User: What is the target, and where does the binder sit on it?

Reply: It is a sulfurtransferase from Halobacteria, possibly just one domain of it. The site is mostly helical, with flanking loops, and mixes hydrophobic and charged side chains. Structures and binding outcomes here are all calculated, and only experiments could confirm them.

User: Here is the target: MATREFVAENVDEDGAAIPILDMRSPAEYRGEDQRGDLDRFGHVTGATNLNFVQSIDDEAGRLRTPEELETLWIDDAGLSPDETAVAYCQTAIRASVGWFVLDQFGFEDVRNYEGSWADWGTLSEDEGYYYTTGEDSGTIVDTFA

And the starting design, a 66-residue minibinder: RSLRERFIEKFGKYYKGKNPEKAGEELFDLIAKKMGLTDDSIKEVTDDEFDKIVLIYAELWQMKNQ

Computed backbone of the complex, before any changes:
């Protein structure tokens, strides 16, 4: 797991030093879908949005094929198995999907930021907990729908 | 109902391997321990999102056990 301090150590005003995946909807990522009674909405600065639902083929009602998952999670997200990566969402459970998927592709150091946005959304930039409203690293485009 | 009970019930809808209830229990306990999941982990997660989470886990677990 990743603590808020571990995430903050890898994030500054300009972005993230390691891959940080926001596994929420694009509207949550942009700060437009505001869940919870929090002080701020958006995403961890430098995080890339990869909505966990893109792992599902909605028309088929099932998990996408291993080839499609590899395209989405490895190729499109630009991840490497030898990197440390962080996944988060609102309260951790959606991000646990990211860990489980990447584990199947041999990633050994994927960390769940358990506090997720429910925690980060209560923190302050004065203490080094940077956030962005709108886009910076952007949203991974679903190429299968 | 607890997160665990809700997970196991939905897991049984998607898992096509042997003994879905036992498989769901084993997988949930593994994930919850590894990820620190609690009943609060589904706070502000929609029912549709939770259903999809369980679907993904059930299908991945099937692939791993085949």
């Amino acid at each position: 797991m990743a603590t808020r301090e571990f995430v903050a150590e890898n994030v500054d005003e300009d972005g993230a030093a390691i891959p940080i995946l926001d596994m929420r909807s694009p509207a949550e990522y942009r700060g437009e879908d505001q869940r919870g009674d929090l002080d701020r909405f958006g995403h961890v600065t430098g995080a890339t949005n990869l909505n966990f639902v893109q792992s599902i083929d909605d028309e088929a009602g099932r998990l996408r094929t291993p080839e499609e998952l590899e395209t989405l999670w490895i190729d499109d997200a630009g991840l490497s198995p030898d990197e440390t990566a962080v996944a988060y969402c609102q309260t951790a459970i959606r991000a646990s999907v990211g860990w489980f998927v990447l584990d199947q592709f041999g990633f050994e150091d994927v960390r769940n930021y358990e506090g997720s946005w429910a925690d980060w959304g209560t923190l302050s930039e004065d203490e080094g907990y940077y956030y962005t409203t709108g886009e910076d690293s952007g949203t991974i485009v679903d190429t299968f729908a | 109902r607890s997160l665990r009970e809700r997970f196991i019930e939905k897991f049984g809808k998607y898992y096509k391997g042997k003994n879905p209830e036992k498989a769901g229990e084993e997988l949930f306990d593994l994930i919850a321990k590894k990820m620190g999941l609690t009943d609060d982990s589904i706070k502000e997660v929609t029912d549709d999102e939770f259903d999809k989470i369980v679907l993904i886990y059930a299908e991945l677990w099937q692939m791993k056990n085949q």

Every change is in the binder. What does Asp40 to Ala do?

Reply: Asp40, in helix 3, only grazes the target's Thr91. Predicted binding is essentially unchanged. Alanine grazes the same residue, so the acid seems to add little. The starting design remains the current lead.

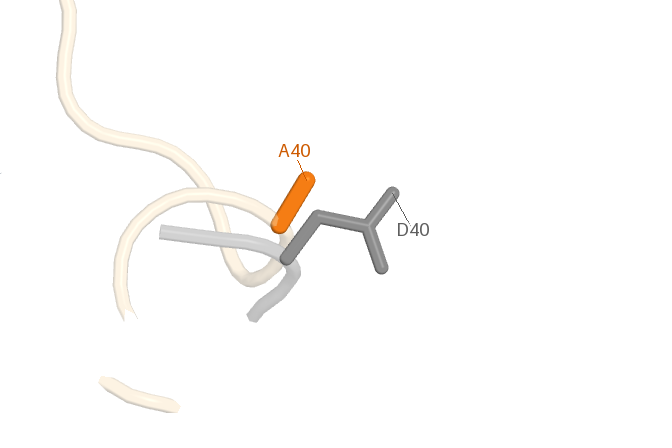
Asp40 to Ala, with the old side chain gray and the new one orange; target residues, blue in close-ups, are too distant to appear here. The close-ups each come from a single predicted structure, whose polar contacts are dashed; a bond that most other predictions lack is treated as absent in the text.

User: What about Glu49 to Phe with Lys64 to Glu?

Reply: Both sit in helix 4. Glu49 forms salt bridges with the target's Arg35 and Arg94 and rests against its Phe52, while Lys64 pairs with its Asp103. This candidate is predicted to bind far worse. No reliable bound arrangement emerges. Both changes remove charge pairing, but their effects cannot be separated.

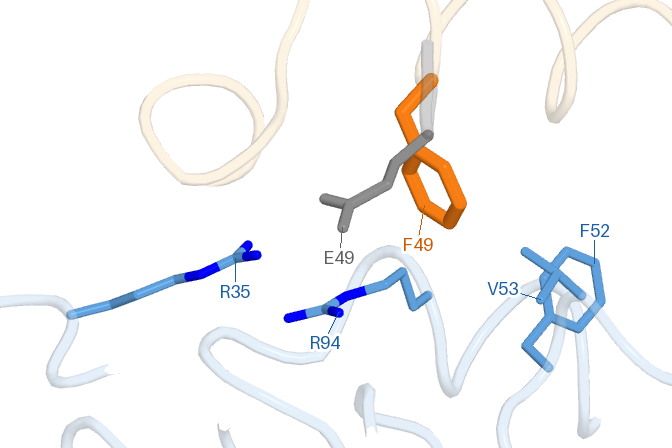
Glu49 to Phe, with the target's Arg35, Phe52, Val53 and Arg94.

User: And Glu44 to Val with Lys64 to Leu?

Reply: Glu44, in helix 3, lies against the target's Arg35 and hydrogen-bonds to that residue, Gly36 and Gln90. Lys64 has its bridge to Asp103. The calculation disfavors the pair. Val44 keeps only the backbone bond to Arg35 while touching Gln90 and Thr91, and Leu64 meets the target's Phe100 and Gln104. Lost polar contacts at either position could be responsible.

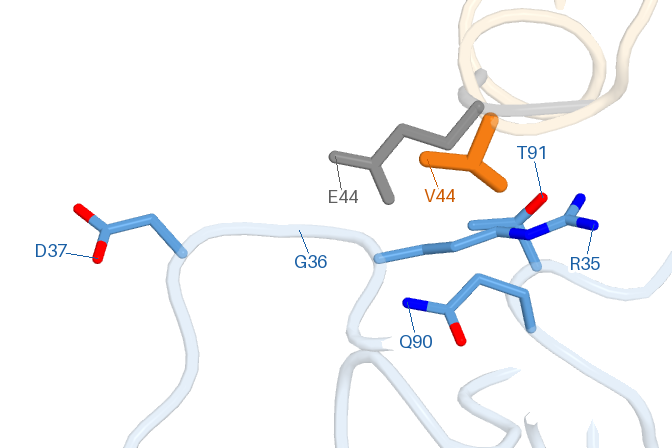
Glu44 to Val, with the target's Arg35, Gly36, Gln90 and Thr91.

User: How does Ser41 to Asp with Thr46 to Val fare?

Reply: The backbone of Ser41, in helix 3, bonds to the target's Thr91, and loop residue Thr46 brushes its Arg35. There is no clear predicted gain or loss. Neither replacement holds a lasting contact, but the binder's Val45 now meets the target's Ile93, which may compensate.

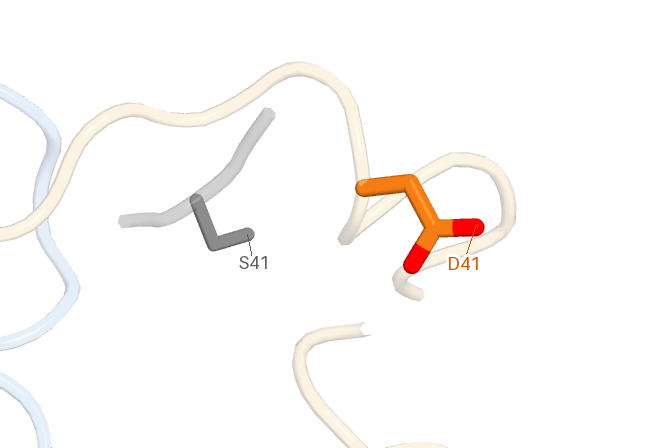
Ser41 to Asp, with the old binder overlaid on the new pose and no target residue near enough to draw.

User: Suppose Met35 to Arg comes with Trp61 to Met?

Reply: The binder's Met35, in a loop, lies against the target's Ser96, Trp99 and Asn112, and Trp61, in helix 4, against its Phe100. The candidate is predicted to bind about as well as the current lead. The new arginine reaches Phe100 as Met61 lets go, perhaps trading one contact for another.

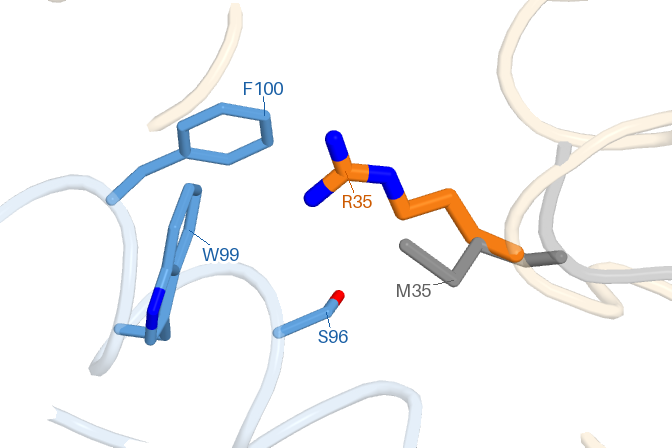
Met35 to Arg, with the old binder overlaid on the new pose, beside the target's Ser96, Trp99 and Phe100.

User: What happens with Asp40 to His and Lys64 to Leu?

Reply: Asp40 skims the target's Thr91, and Lys64 pairs with its Asp103. The calculation has no real preference. His40 stays marginal, and Leu64 again settles against the target's Phe100 and Gln104. That salt bridge looks replaceable, which points to Glu44 to Val as the likelier cause of the earlier predicted loss.

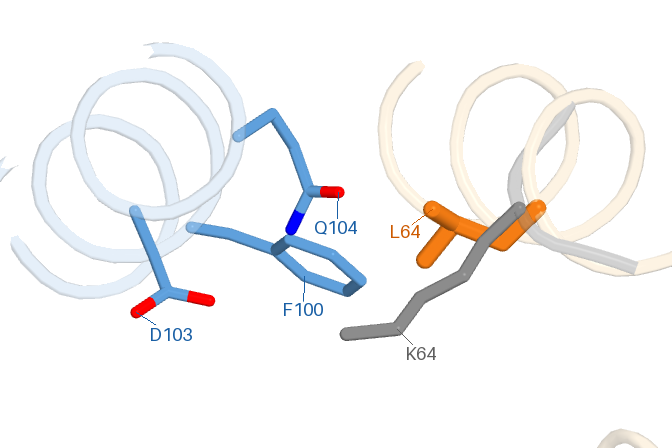
Lys64 to Leu, with the target's Phe100, Asp103 and Gln104.

User: And Gly36 to His?

Reply: This binder loop glycine has only glancing contact with the target's Met1 and Glu114. Predicted binding holds steady. Histidine rests on both and hydrogen-bonds to Glu114, so there is room here, though added contacts need not bring a gain.

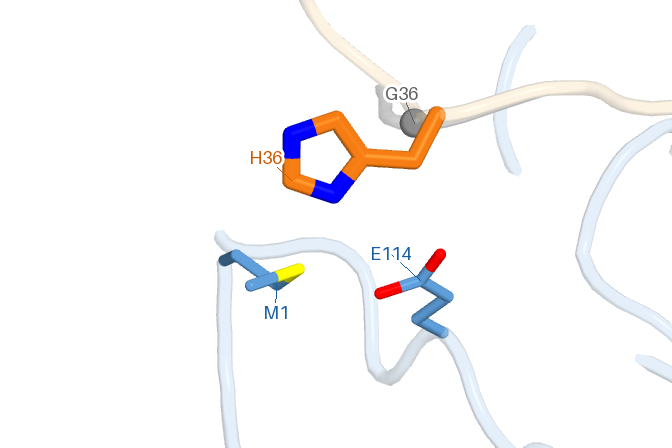
Gly36 to His, with the target's Met1 and Glu114.

User: What of Lys34 to Phe with Glu49 to Arg?

Reply: Lys34, in helix 2, leans on the target's Trp99, and Glu49 bridges its Arg35 and Arg94. The result is a large predicted loss, with no dependable model of the complex. A positive charge facing those arginines would plausibly be repelled, although Phe34 may contribute.

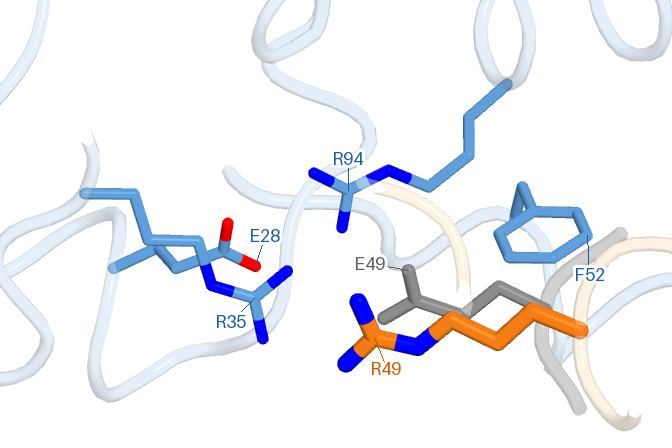
Glu49 to Arg, with the target's Glu28, Arg35, Phe52 and Arg94.

User: How about Tyr57 to Lys?

Reply: Tyr57, in helix 4, contacts the target's Ser96, Val97 and Phe100, hydrogen-bonding to Ser96 and to the backbone there. Lysine is predicted to bind more tightly, and this becomes the current lead. It keeps the packing and a bond to Ser96, while the binder's Leu30 and Ile31 now reach the target's Trp99 and Phe100. The slimmer side chain may let them approach.

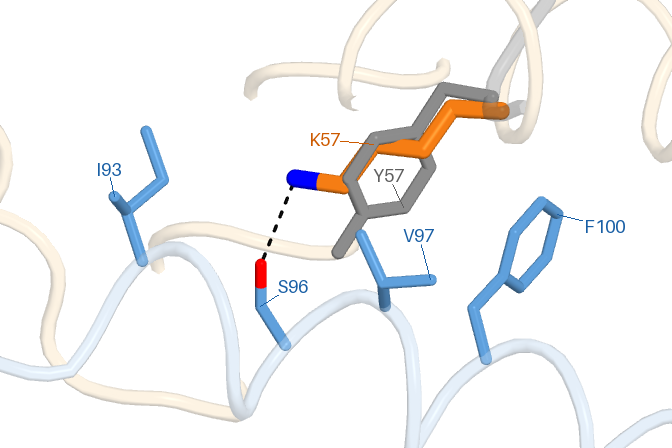
Tyr57 to Lys, with the target's Ile93, Ser96, Val97 and Phe100.

User: With Lys57 in place, what does Glu44 to Gln do?

Reply: Glu44 rests on the target's Arg35 and bonds to it, Gly36 and Gln90. The change is predicted to weaken binding. Glutamine preserves those hydrogen bonds but packs against Gln90 instead of Arg35, and the binder's Leu30 leaves the target's Trp99. Like valine, it is uncharged, suggesting that an acid suits this spot beside the arginine.

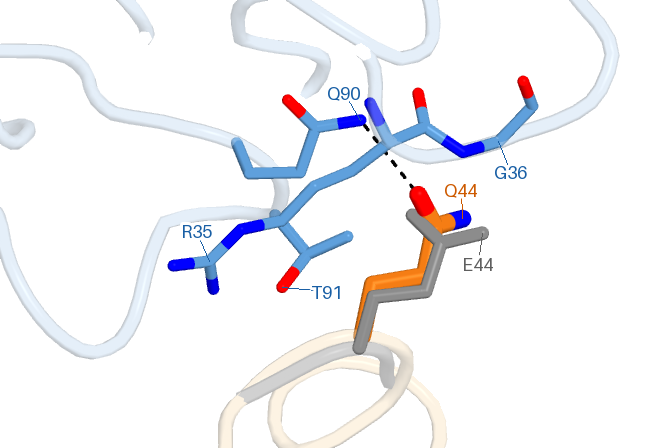
Glu44 to Gln, with the target's Arg35, Gly36, Gln90 and Thr91.

User: And Glu49 to His with Lys52 to Asn?

Reply: Glu49 pairs with the target's Arg35 and Arg94, while Lys52, also in helix 4, lies along its Phe52 and Ile56. This is strongly disfavored by the calculation, which finds no convincing placement for the binder. Every candidate lacking Glu49 has fared this way, implicating its salt bridges, though each carries a second change.

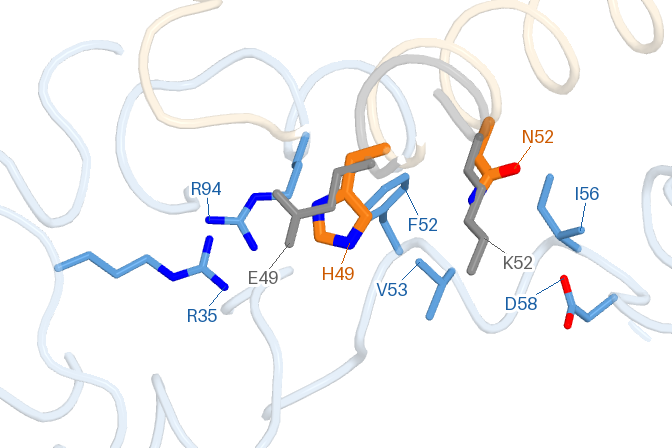
Glu49 to His and Lys52 to Asn, with the target's Arg35, Phe52, Ile56, Asp58 and Arg94.

User: What about Met35 to Trp with Ile42 to Phe?

Reply: The binder's Met35 touches the target's Ser96, Trp99 and Asn112, and Ile42, in helix 3, touches its Ile93. Together they are predicted to bind much more weakly. Trp35 spreads onto further target residues, including Ala95, Val110 and Arg111, and Phe42 stays on Ile93. However, the binder's Leu3, Leu30 and Ile31 lose their contacts. The added bulk may displace them, but neither change is tested alone.

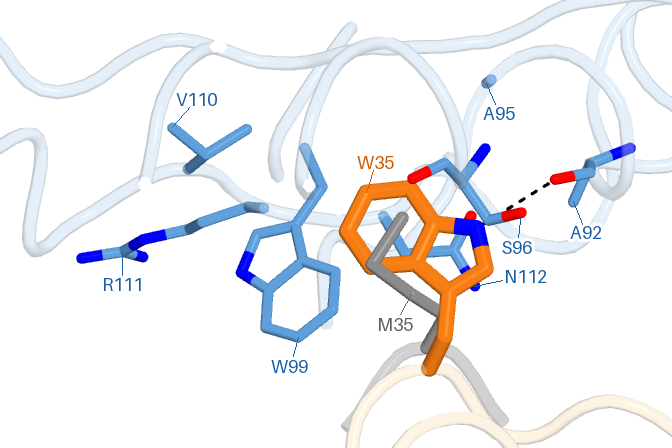
Met35 to Trp, with target residues including Ala95, Ser96, Trp99, Val110 and Asn112.

User: How does Leu3 to Ile with Gly36 to Arg do?

Reply: Leu3, in helix 1, contacts the target's Ile93, and the binder's Gly36 just brushes Met1 and Glu114. The calculation favors this pair, which joins Lys57 in the current lead. Ile3 has no stable target contact, Arg36 bonds through its backbone to Glu114, and the binder's Met35 and Ser41 now pack against Ile93. The loop may sit better, but neither change can take the credit alone.

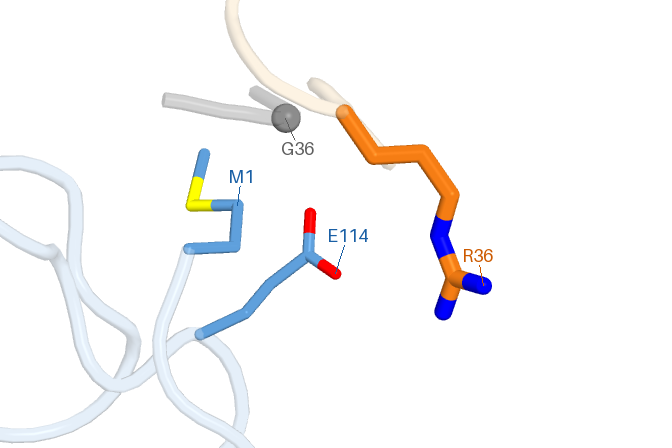
Gly36 to Arg, with the target's Met1 and Glu114.

User: And Leu37 to Phe with Glu59 to Gln?

Reply: Loop residue Leu37 now hardly reaches the target's Ile93. Glu59, in helix 4, lies against its Arg62 and Leu63, bonding to the Leu63 backbone. Predicted binding stays about level. Both replacements reproduce those contacts, so the charge at binder position 59 appears dispensable.

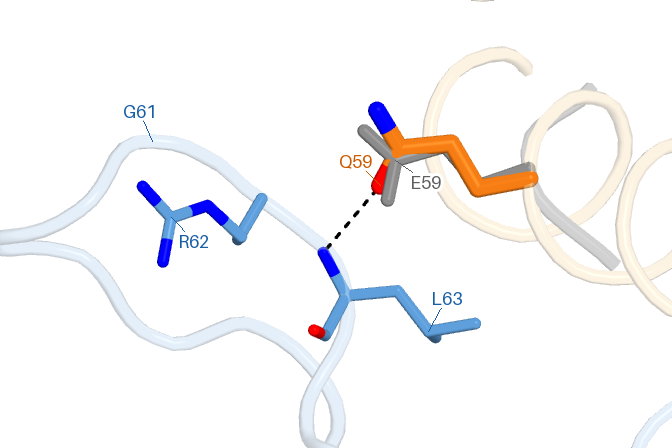
Glu59 to Gln, with the target's Gly61, Arg62 and Leu63.

User: What does Leu60 to Arg do?

Reply: Leu60, in helix 4, nestles among the target's Leu63, Phe100, Val101 and Gln104. Arginine is predicted to weaken binding greatly. It retains only Phe100, and the binder's Ile31 and Lys34 come away from the target's Phe100 and Trp99. A long, charged side chain probably fits this largely hydrophobic patch poorly.

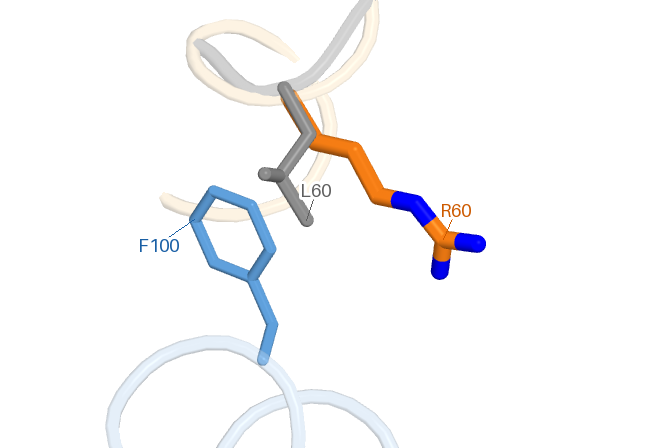
Leu60 to Arg, with the old binder overlaid on the new pose, beside the target's Phe100.

User: And Leu60 to Gln?

Reply: Starting from the same leucine, amid the target's Leu63, Phe100, Val101 and Gln104, this too gives a large predicted loss. Glutamine keeps only Phe100, and the binder's Leu27, Ile31 and Lys34 lose contact. Since a neutral replacement also suffers, polarity seems a likelier problem than charge alone.

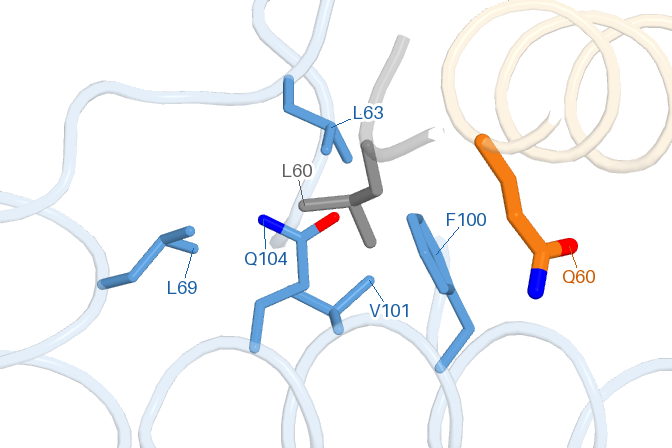
Leu60 to Gln, with the target's Leu63, Leu69, Phe100, Val101 and Gln104.

User: Which design comes out best overall?

Reply: The one carrying Leu3 to Ile, Gly36 to Arg and Tyr57 to Lys. It is predicted to bind far better than the start, with a confidently modelled interface: RSIRERFIEKFGKYYKGKNPEKAGEELFDLIAKKMRLTDDSIKEVTDDEFDKIVLIKAELWQMKNQ

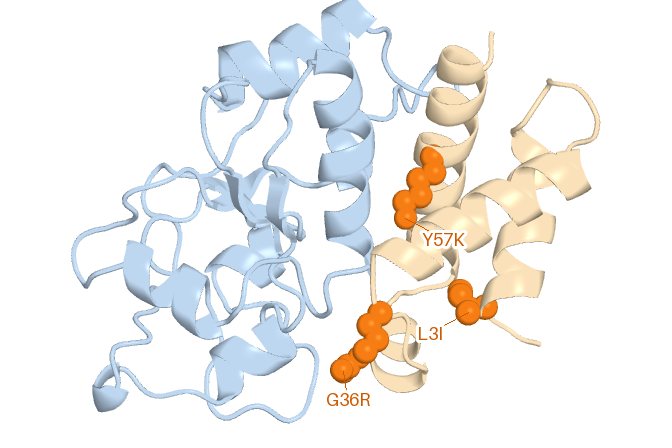
The final complex, with the target pale blue, the binder pale orange and the changed side chains as orange spheres.

User: So what does this target want from a binder?

Reply: The predictions favor an interface carried by helix 4. Leucine at binder position 60 suits the target's Leu63, Phe100 and Val101, while the binder's Ile53 and Ile56, never varied, cover the target's Phe52 and Val97. Glutamate is favored at binder position 44, near the target's Arg35, and apparently at 49, between Arg35 and Arg94. Lysine is preferred to tyrosine at 57, perhaps by letting helix 2 reach the target's Trp99 and Phe100. Arg36 and Ile3 are supported only as a pair.

Binder positions 40 and 59 look tolerant, as does leucine at 64. The calculations argue against polar residues at 60, removing the acid at 44 or 49, and placing bulky aromatics at 35 and 42 together.